Reading a Nanobody Interface, Step by Step

The surface in question is a patch of helices and a nearby loop on an ATP-binding protein from Pseudonocardia (the sequence shown may be one domain of it). Greasy side chains form its middle, with acidic and basic ones around them. The binder is a nanobody. No laboratory affinity data stand behind the verdicts below; structures and outcomes alike are computed predictions.

Target sequence: MNDGRTLSHGGTPRLRLRHRADPVELGRIRRHIAGWARRSGVPEDVTMDLQLAVGEAVANGVEHAYGSGGAGTVEVDVAVRDEPPVAVVVRVTDHGTWRTAPAATGYRGRGLLMIERLAQQVRVLPSSGGTEVCFEIRYPG

Starting binder: QVQLVESGGGLVQAGGSLRLSCAASGSISGALKLGWYRQAPGKQRELVAAILLSRPPLYADSVKGRFTLSRDNAKNTVYLQMNSLKPEDTAVYYCNVELDGDYWGQGTQVTVSS

Predicted starting complex, target first:
Amino acid sequence: MNDGRTLSHGGTPRLRLRHRADPVELGRIRRHIAGWARRSGVPEDVTMDLQLAVGEAVANGVEHAYGSGGAGTVEVDVAVRDEPPVAVVVRVTDHGTWRTAPAATGYRGRGLLMIERLAQQVRVLPSSGGTEVCFEIRYPG
Amino acid sequence: QVQLVESGGGLVQAGGSLRLSCAASGSISGALKLGWYRQAPGKQRELVAAILLSRPPLYADSVKGRFTLSRDNAKNTVYLQMNSLKPEDTAVYYCNVELDGDYWGQGTQVTVSS
């Protein structure tokens, strides 16, 4: 298994991370994302925005799993889209237990403010099995 | 390994002002995010304001124009100037710094009486 990086010669760079839904993992997730982004040629300002937006999405997933004793996982999928509009495309998925199926407005750890200010195409797809937050950070290609 | 100590909270009448301080035990000059969250009783925690390394400062719409976030790197301190306070601003305010990890203070209570 690679260090969370797919070695692709003809494909776009991708990374998938899977961590416990635990606040102590935020630093590890951000470090992996930053390393991957830099190796993938993502500009530094975008790499910083990516870390911030992913951090908020993961924190929301951790807080979503809270009331059930904190059991659960969070997955972070990132990829570079190198065709216009050039972007880093992100999906953060939590697999926590939810007491009732949430409406989008009912799923709030820290809110979506940070993500919405840094990213585009923000979507939240709540379900009884978990929640998925998708977004992209576009930058000049 | 970084400790954050908030101060400056208290009781104030509506329309008044408070200045919150967050002193860090180490350098904050390279932090990805420096800011404040708040949590009112029975409500979810929300972002109030943040200084971002690569972006202009971010403010929640509910505080924009009334609150000003600033920093003093020499003192490793983040400030939140809160003017024109409203009862809706009553909450515990938490300092947050993202450096090599995610660090939080213990919180300081702000109570705005009508």

The target's greasy centre is M48, L52, L113 and M114. D45, D49 and E56 supply negative charge; R30, R31, R110 and R117 supply positive charge. In the starting model, the binder's L32, L52, L53 and L58 cover the greasy centre, R55 pairs with target D49, K33 with target E56, and E98 with target R30. Mutations are always in the binder, and "the parent" is the best design so far.

Step 1. Problem: D100->S and D102->F alter the third loop, where D100 sits near target R30 and R31 and D102 packs against target L26. Sort the pair into one of three bins: stronger binder, weaker binder, or no change. Solution: Weaker binder, by prediction. S100 gains a backbone H-bond to R30 and R31, and F102 still covers L26, but L32 loses M48 and L52. Removing two negative charges beside arginines probably costs something too. The parent stays.

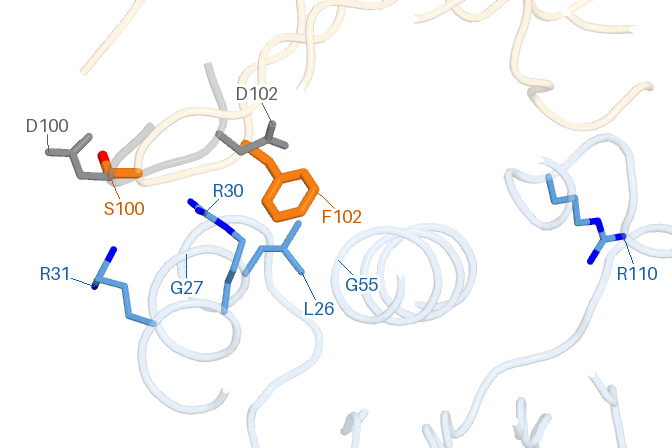
Close-up of D100->S and D102->F, with the old side chains gray, the new ones orange and target residues L26, G27, R30, R31, G55 and R110 blue. Here and below, any dashes link polar atoms that lie close in one sampled model; some don't hold up in repeat predictions, and the text doesn't count them.

Step 2. Problem: L58->R changes a second-loop leucine that packs on target L113, M114 and R117; G101->D changes a third-loop glycine near target R30. Would this variant be a stronger or a weaker candidate for binding the target? Solution: Much weaker, it seems. The model finds no reliable placement, so new contacts can't be read. A likely reason is that R58 brings positive charge towards R117 and gives up a greasy contact. The parent stays.

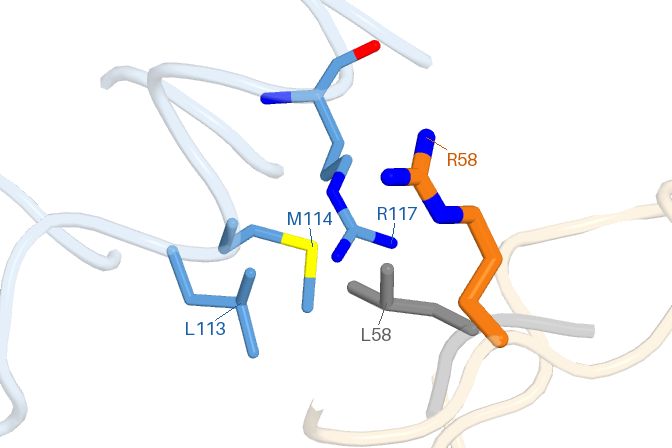
Close-up of L58->R, laid onto the parent's pose, with target residues L113, M114 and R117.

Step 3. Problem: R55->Y replaces the arginine paired with target D49, and E98->D shortens the acid paired with target R30. Does the variant show enhanced affinity over the parent? Solution: No, the prediction is greatly diminished affinity. No dependable pose emerges. Y55 cannot supply the positive charge that D49 had as a partner, which may matter, though the two mutations aren't separated. The parent stays.

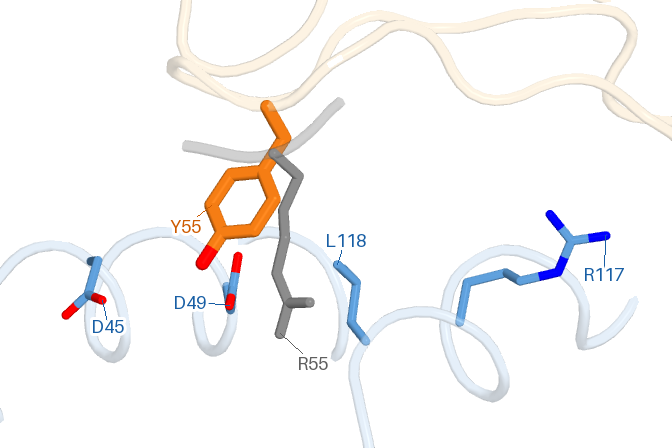
Close-up of R55->Y, laid onto the parent's pose, with target residues D45, D49, R117 and L118.

Step 4. Problem: L52->W enlarges a second-loop side chain that packs on target L52 and M114. With it come G101->V, near target R30, and D102->I, against target L26. Should we expect a boost in binding? Solution: No, expect a steep decline. The binding pose is lost in the model. Tryptophan may be too bulky for the leucine's place, but any of the three could be responsible. The parent stays.

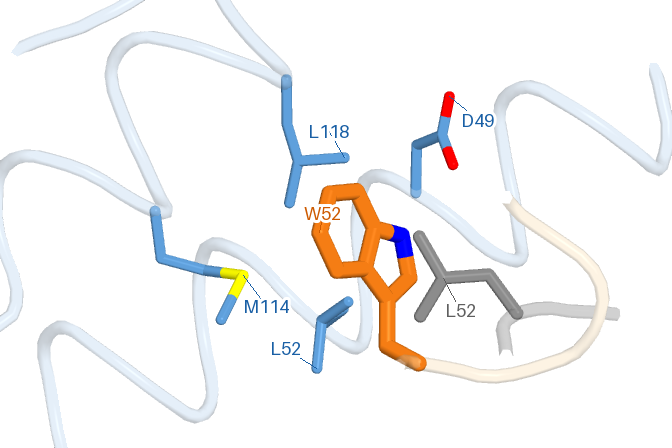
Close-up of L52->W with target residues D49, L52, M114 and L118.

Step 5. Problem: A50->Y puts a large ring where a small side chain only grazes target M114, and D100->A removes an acid near target R30 and R31. Stronger binder, weaker binder, or no change? Solution: Much weaker binder, as predicted. The model commits to no pose. Tyrosine's added bulk is a plausible cause, and the lost negative charge another. The parent stays.

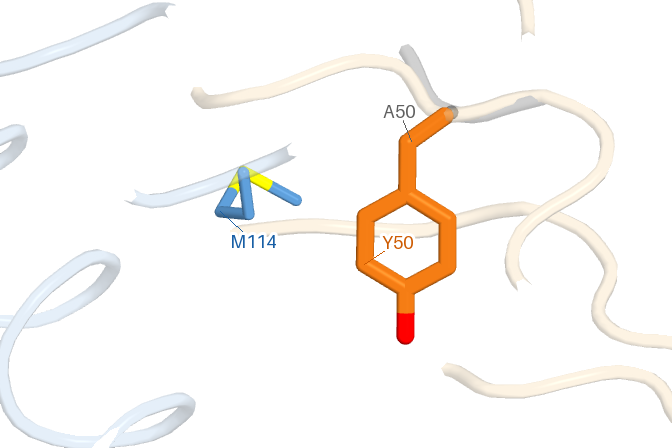
Close-up of A50->Y, laid onto the parent's pose, with target residue M114.

Step 6. Problem: R55->Q keeps a polar side chain opposite target D49 but drops the charge; L58->F swaps leucine for an aromatic ring beside target L113, M114 and R117. Is this a stronger or a weaker candidate? Solution: Much weaker, it seems, again without a trustworthy pose. Losing the charge pair with D49 probably hurts, but the contribution of F58 can't be told apart. The parent stays.

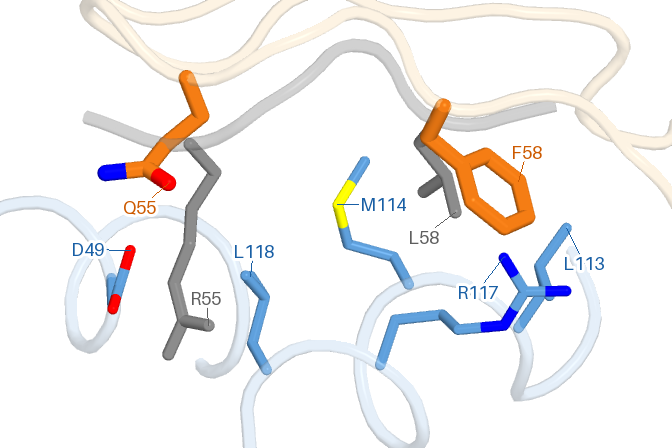
Close-up of R55->Q and L58->F, laid onto the parent's pose, with target residues D49, L113, M114, R117 and L118.

Step 7. Problem: L32->D places an acid in the first loop, where leucine packs on target M48, Q51 and L52. G101->E adds another acid near target R30. Is predicted affinity enhanced over the parent? Solution: No, strongly diminished. The model offers no credible placement. A charged side chain is a poor match for M48 and L52, which likely explains much of the drop. The parent stays.

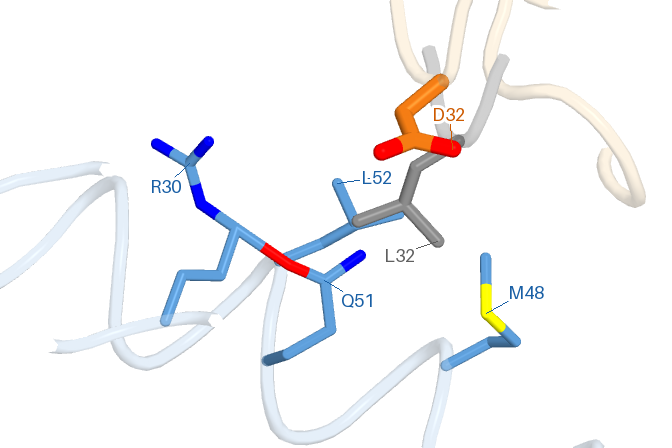
Close-up of L32->D with target residues R30, M48, Q51 and L52.

Step 8. Problem: L53->Y changes a second-loop leucine that packs on target M48, and G101->E again adds an acid near target R30. Should we expect the pair to boost binding? Solution: Yes, a boost is predicted. Y53 keeps M48, reaches target L52, and adds H-bonds to D49 and the backbone of D45. E101 only grazes R30 and R31, though its charge suits them. Tyrosine's mix of ring and polar group plausibly helps. Both mutations enter the parent.

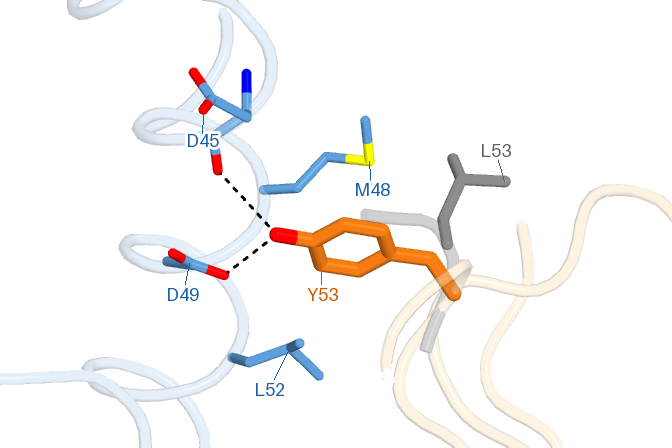
Close-up of L53->Y with target residues D45, M48, D49 and L52.

Step 9. Problem: L52->Y and L58->M alter two second-loop leucines: the first packs on target L52, M114 and L118, the second on target L113, M114 and R117. Which bin: stronger, weaker, or no change? Solution: Much weaker binder, by prediction, with no settled pose. Y52 brings bulk and polarity to a greasy contact, a likely problem; M58 stays greasy, but its share is unknown. The parent stays.

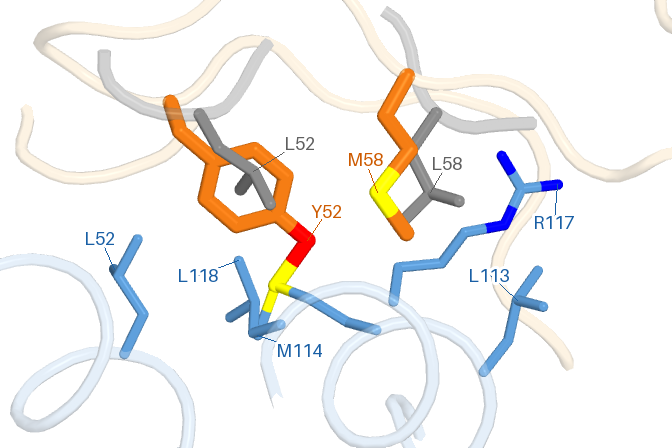
Close-up of L52->Y and L58->M with target residues L52, L113, M114, R117 and L118.

Step 10. Problem: K33->F replaces a first-loop lysine lying over target L52 and M114, and Y59->L changes a residue grazing target L113. Is this a stronger or a weaker candidate? Solution: Much weaker, it seems. F33 packs on target R110 and M114, but the pose shifts: Y53 loses its H-bonds to D45 and D49, and E98 ends up near E56, like charge facing like. The bulky ring may force the shift. The parent stays.

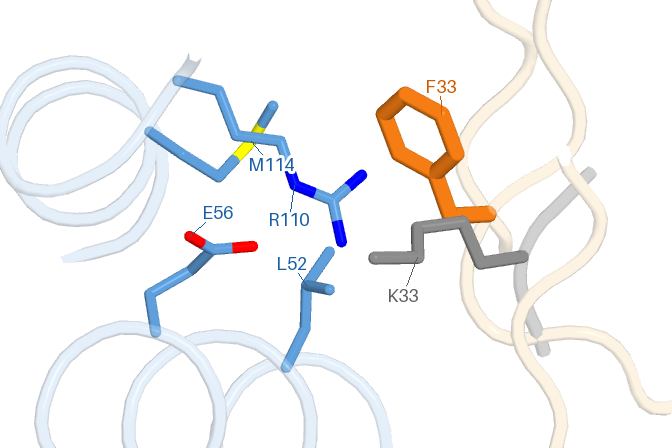
Close-up of K33->F with target residues L52, E56, R110 and M114.

Step 11. Problem: Y53->G strips the side chain that packs on target M48 and L52 and H-bonds to D45 and D49. L58->F revisits the position beside target L113, M114 and R117. Does affinity improve on the parent? Solution: No, it is predicted to fall sharply. G53 hardly meets M48 or L52 and forms neither H-bond, while F58 loses L113. Having no side chain at 53 probably costs a good deal. The parent stays.

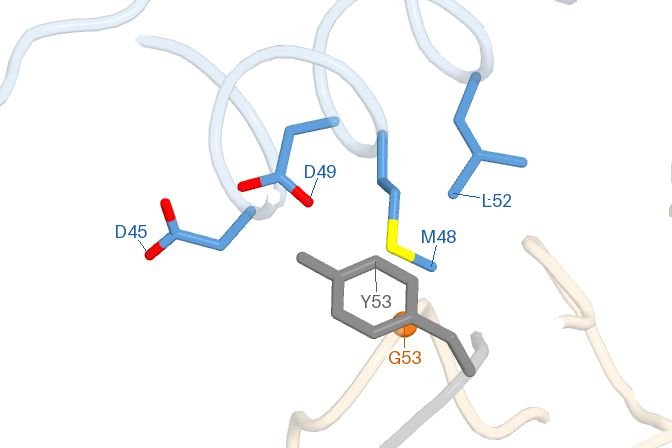
Close-up of Y53->G with target residues D45, M48, D49 and L52.

Step 12. Problem: K33->A trims the lysine over target L52 and M114, and E98->Q removes the charge from the third-loop residue paired with target R30. Should we expect a boost? Solution: Yes, a boost is predicted. A33 merely grazes L52, yet Q98 holds R30 through an H-bond, Y37 and W104 now pack on target R110, and L47 on L113. The smaller side chain may let its neighbours come closer. Both mutations enter the parent.

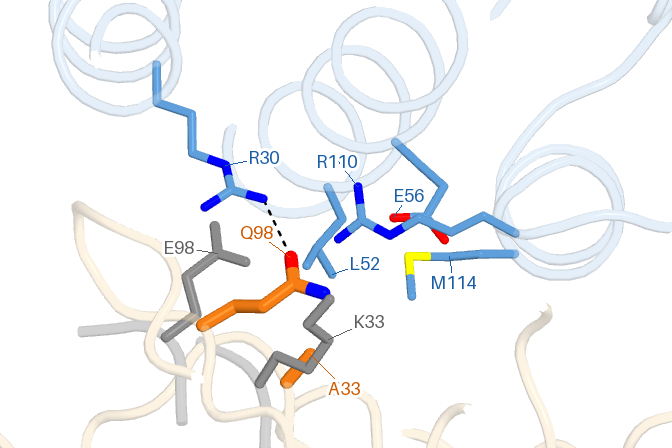
Close-up of K33->A and E98->Q with target residues R30, L52, E56, R110 and M114.

Step 13. Problem: Y53->G returns, with L58->Y beside target L113, M114 and R117, and D102->S, which replaces an acid paired with target R30 and R110. Sort the trio: stronger, weaker, or unchanged? Solution: Much weaker binder, as modelled. The H-bonds from position 53 go, Y58 keeps only R117, and S102 cannot form D102's charge pairs. These losses point the same way, but can't be ranked. The parent stays.

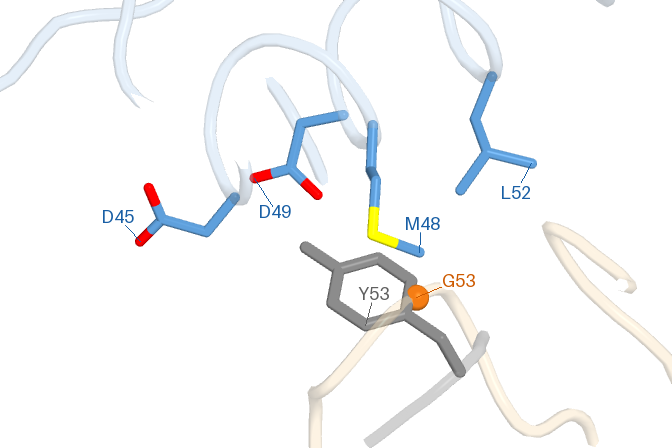
Close-up of Y53->G with target residues D45, M48, D49 and L52.

Step 14. Problem: L34->V trims a first-loop residue that has no steady contact with the target, and E101->G removes the acid grazing target G27, R30 and R31. Is the variant a stronger or a weaker candidate? Solution: Neither; it seems about equivalent. D100 gains a backbone H-bond to R30 while P56 loses one to R117. With so little contact at either position, a small effect is unsurprising. The parent stays, keeping L34 and E101.

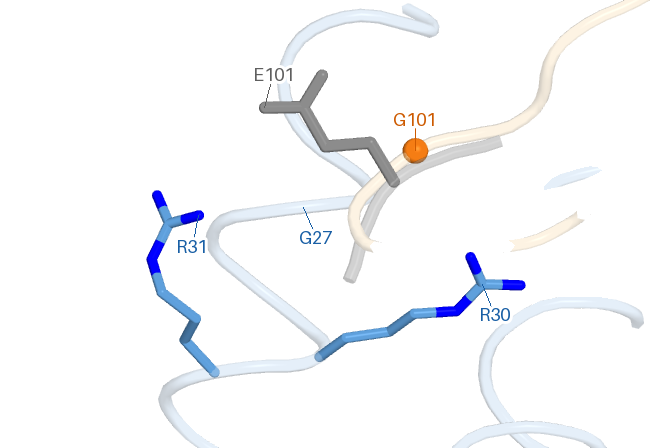
Close-up of E101->G with target residues G27, R30 and R31.

Step 15. Problem: Y53->H keeps a ring that can H-bond near target D45, M48 and D49, and Q98->F replaces the polar partner of target R30. Is affinity enhanced over the parent? Solution: No, the prediction is diminished. H53 retains M48 and D49 but loses D45 and L52. F98 packs on R30 and L52 without the H-bond, and Y37 and W104 leave R110. Lost polar contacts are a fair explanation. The parent stays.

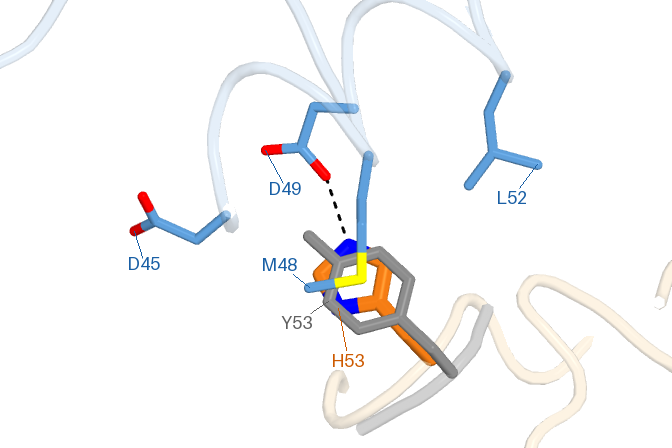
Close-up of Y53->H with target residues D45, M48, D49 and L52.

Step 16. Problem: L34->V returns, joined by Y53->L, opposite target D45, M48, D49 and L52, and L58->I, a change of greasy shape beside target L113, M114 and R117. Should we expect a boost? Solution: Yes, a boost is predicted. L53 keeps only M48 and I58 lets go of M114, but R55 now pairs with D45, and S54 packs there too. That added charge pair may help, though the contact changes are mixed and don't fully explain the gain. All three mutations enter the parent.

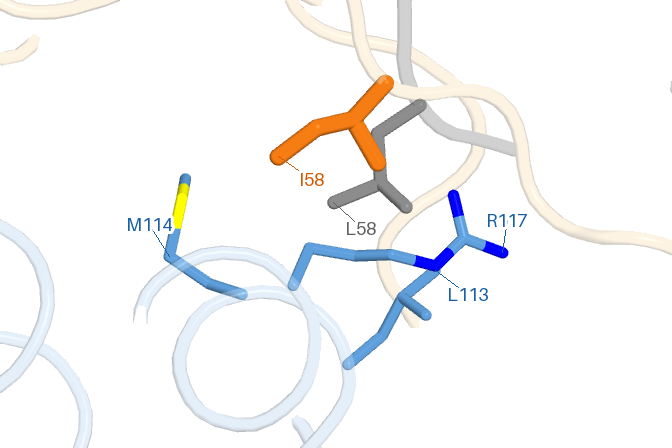
Close-up of L58->I with target residues L113, M114 and R117.

Step 17. Problem: A33->K restores a lysine near target L52, E56 and M114, and I58->L restores leucine beside target L113 and R117. Stronger binder, weaker binder, or no change? Solution: Much weaker binder, by prediction. K33 pairs with E56 and L58 regains M114, yet Y37 loses E56 and R110, and L47 loses L113. The contacts don't account for so large a drop. The parent stays.

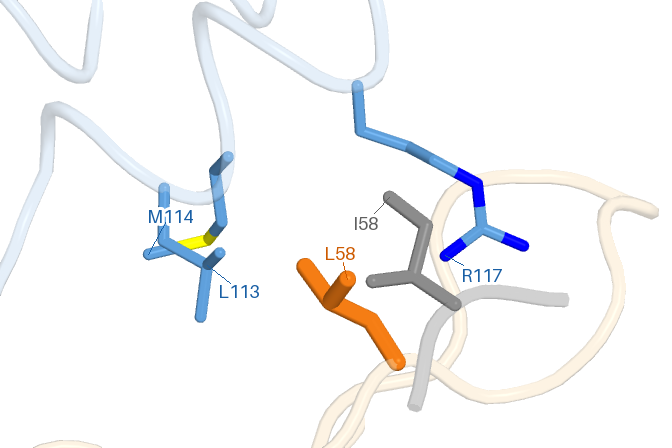
Close-up of I58->L with target residues L113, M114 and R117.

Step 18. Problem: A33->N adds a polar group near target L52 and M114, Y59->N changes a residue whose backbone H-bonds to target R117, and D102->F replaces the acid paired with target R30 and R110. Is this a stronger or a weaker candidate? Solution: Much weaker, it seems. The binder adopts a different pose, with N33 H-bonding to the backbone of P23 and F102 packing on V24 and R28. Losing D102's charge may contribute. The parent stays.

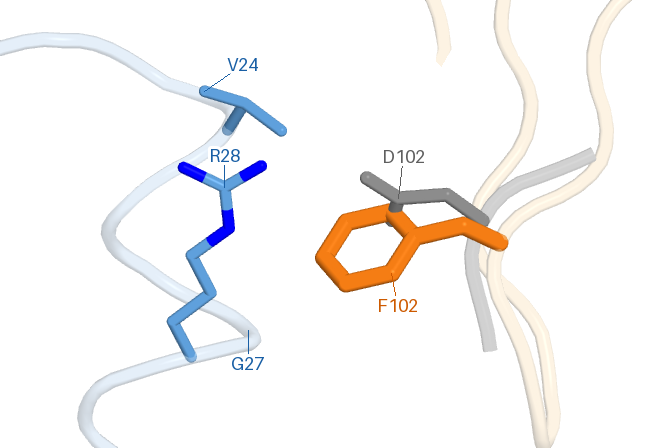
Close-up of D102->F, the old binder laid onto the new pose, with target residues V24, G27 and R28.

The best design is therefore the parent from step 16, predicted to bind far more strongly than the start. It differs by K33->A, L34->V, L58->I, E98->Q and G101->E; position 53 is leucine again.

Final binder: QVQLVESGGGLVQAGGSLRLSCAASGSISGALAVGWYRQAPGKQRELVAAILLSRPPIYADSVKGRFTLSRDNAKNTVYLQMNSLKPEDTAVYYCNVQLDEDYWGQGTQVTVSS

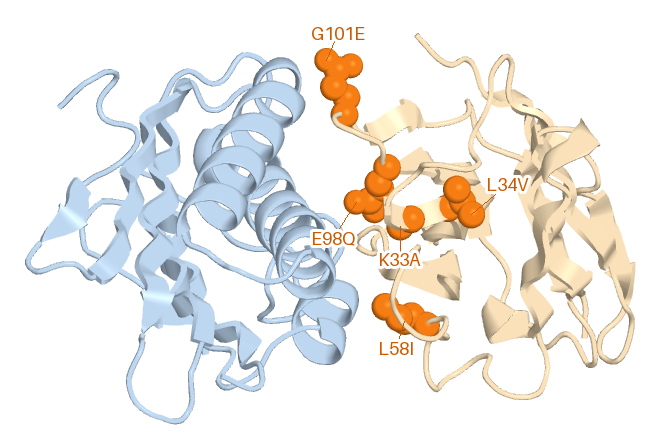
The whole final complex, target pale blue and binder pale orange, with the side chains that differ from the start as orange spheres.

What does this target want from a binder? The predictions favor greasy, non-aromatic side chains over its centre: leucine at 32 and 52, and isoleucine or leucine at 58. Aspartate at 32, tryptophan or tyrosine at 52, and arginine, phenylalanine, tyrosine or methionine at 58 all appear in weaker variants. At 53, leucine and tyrosine each serve in a leading design, while glycine and histidine accompany losses.

Charge should answer charge. Keep R55 facing D45 and D49, and D102 facing R30 and R110. D100 also suits the arginines, and its replacements fare worse. At 98, glutamine holds R30 in the best design. Position 101 tolerates glutamate or glycine in the one near-neutral comparison.

Small side chains look safest at 33 and 50: alanine is in the best design at both, and bulkier replacements accompany declines. Keep Y59 as well. Most of these mutations were tried together, so each lesson about a single position remains a prediction to test alone.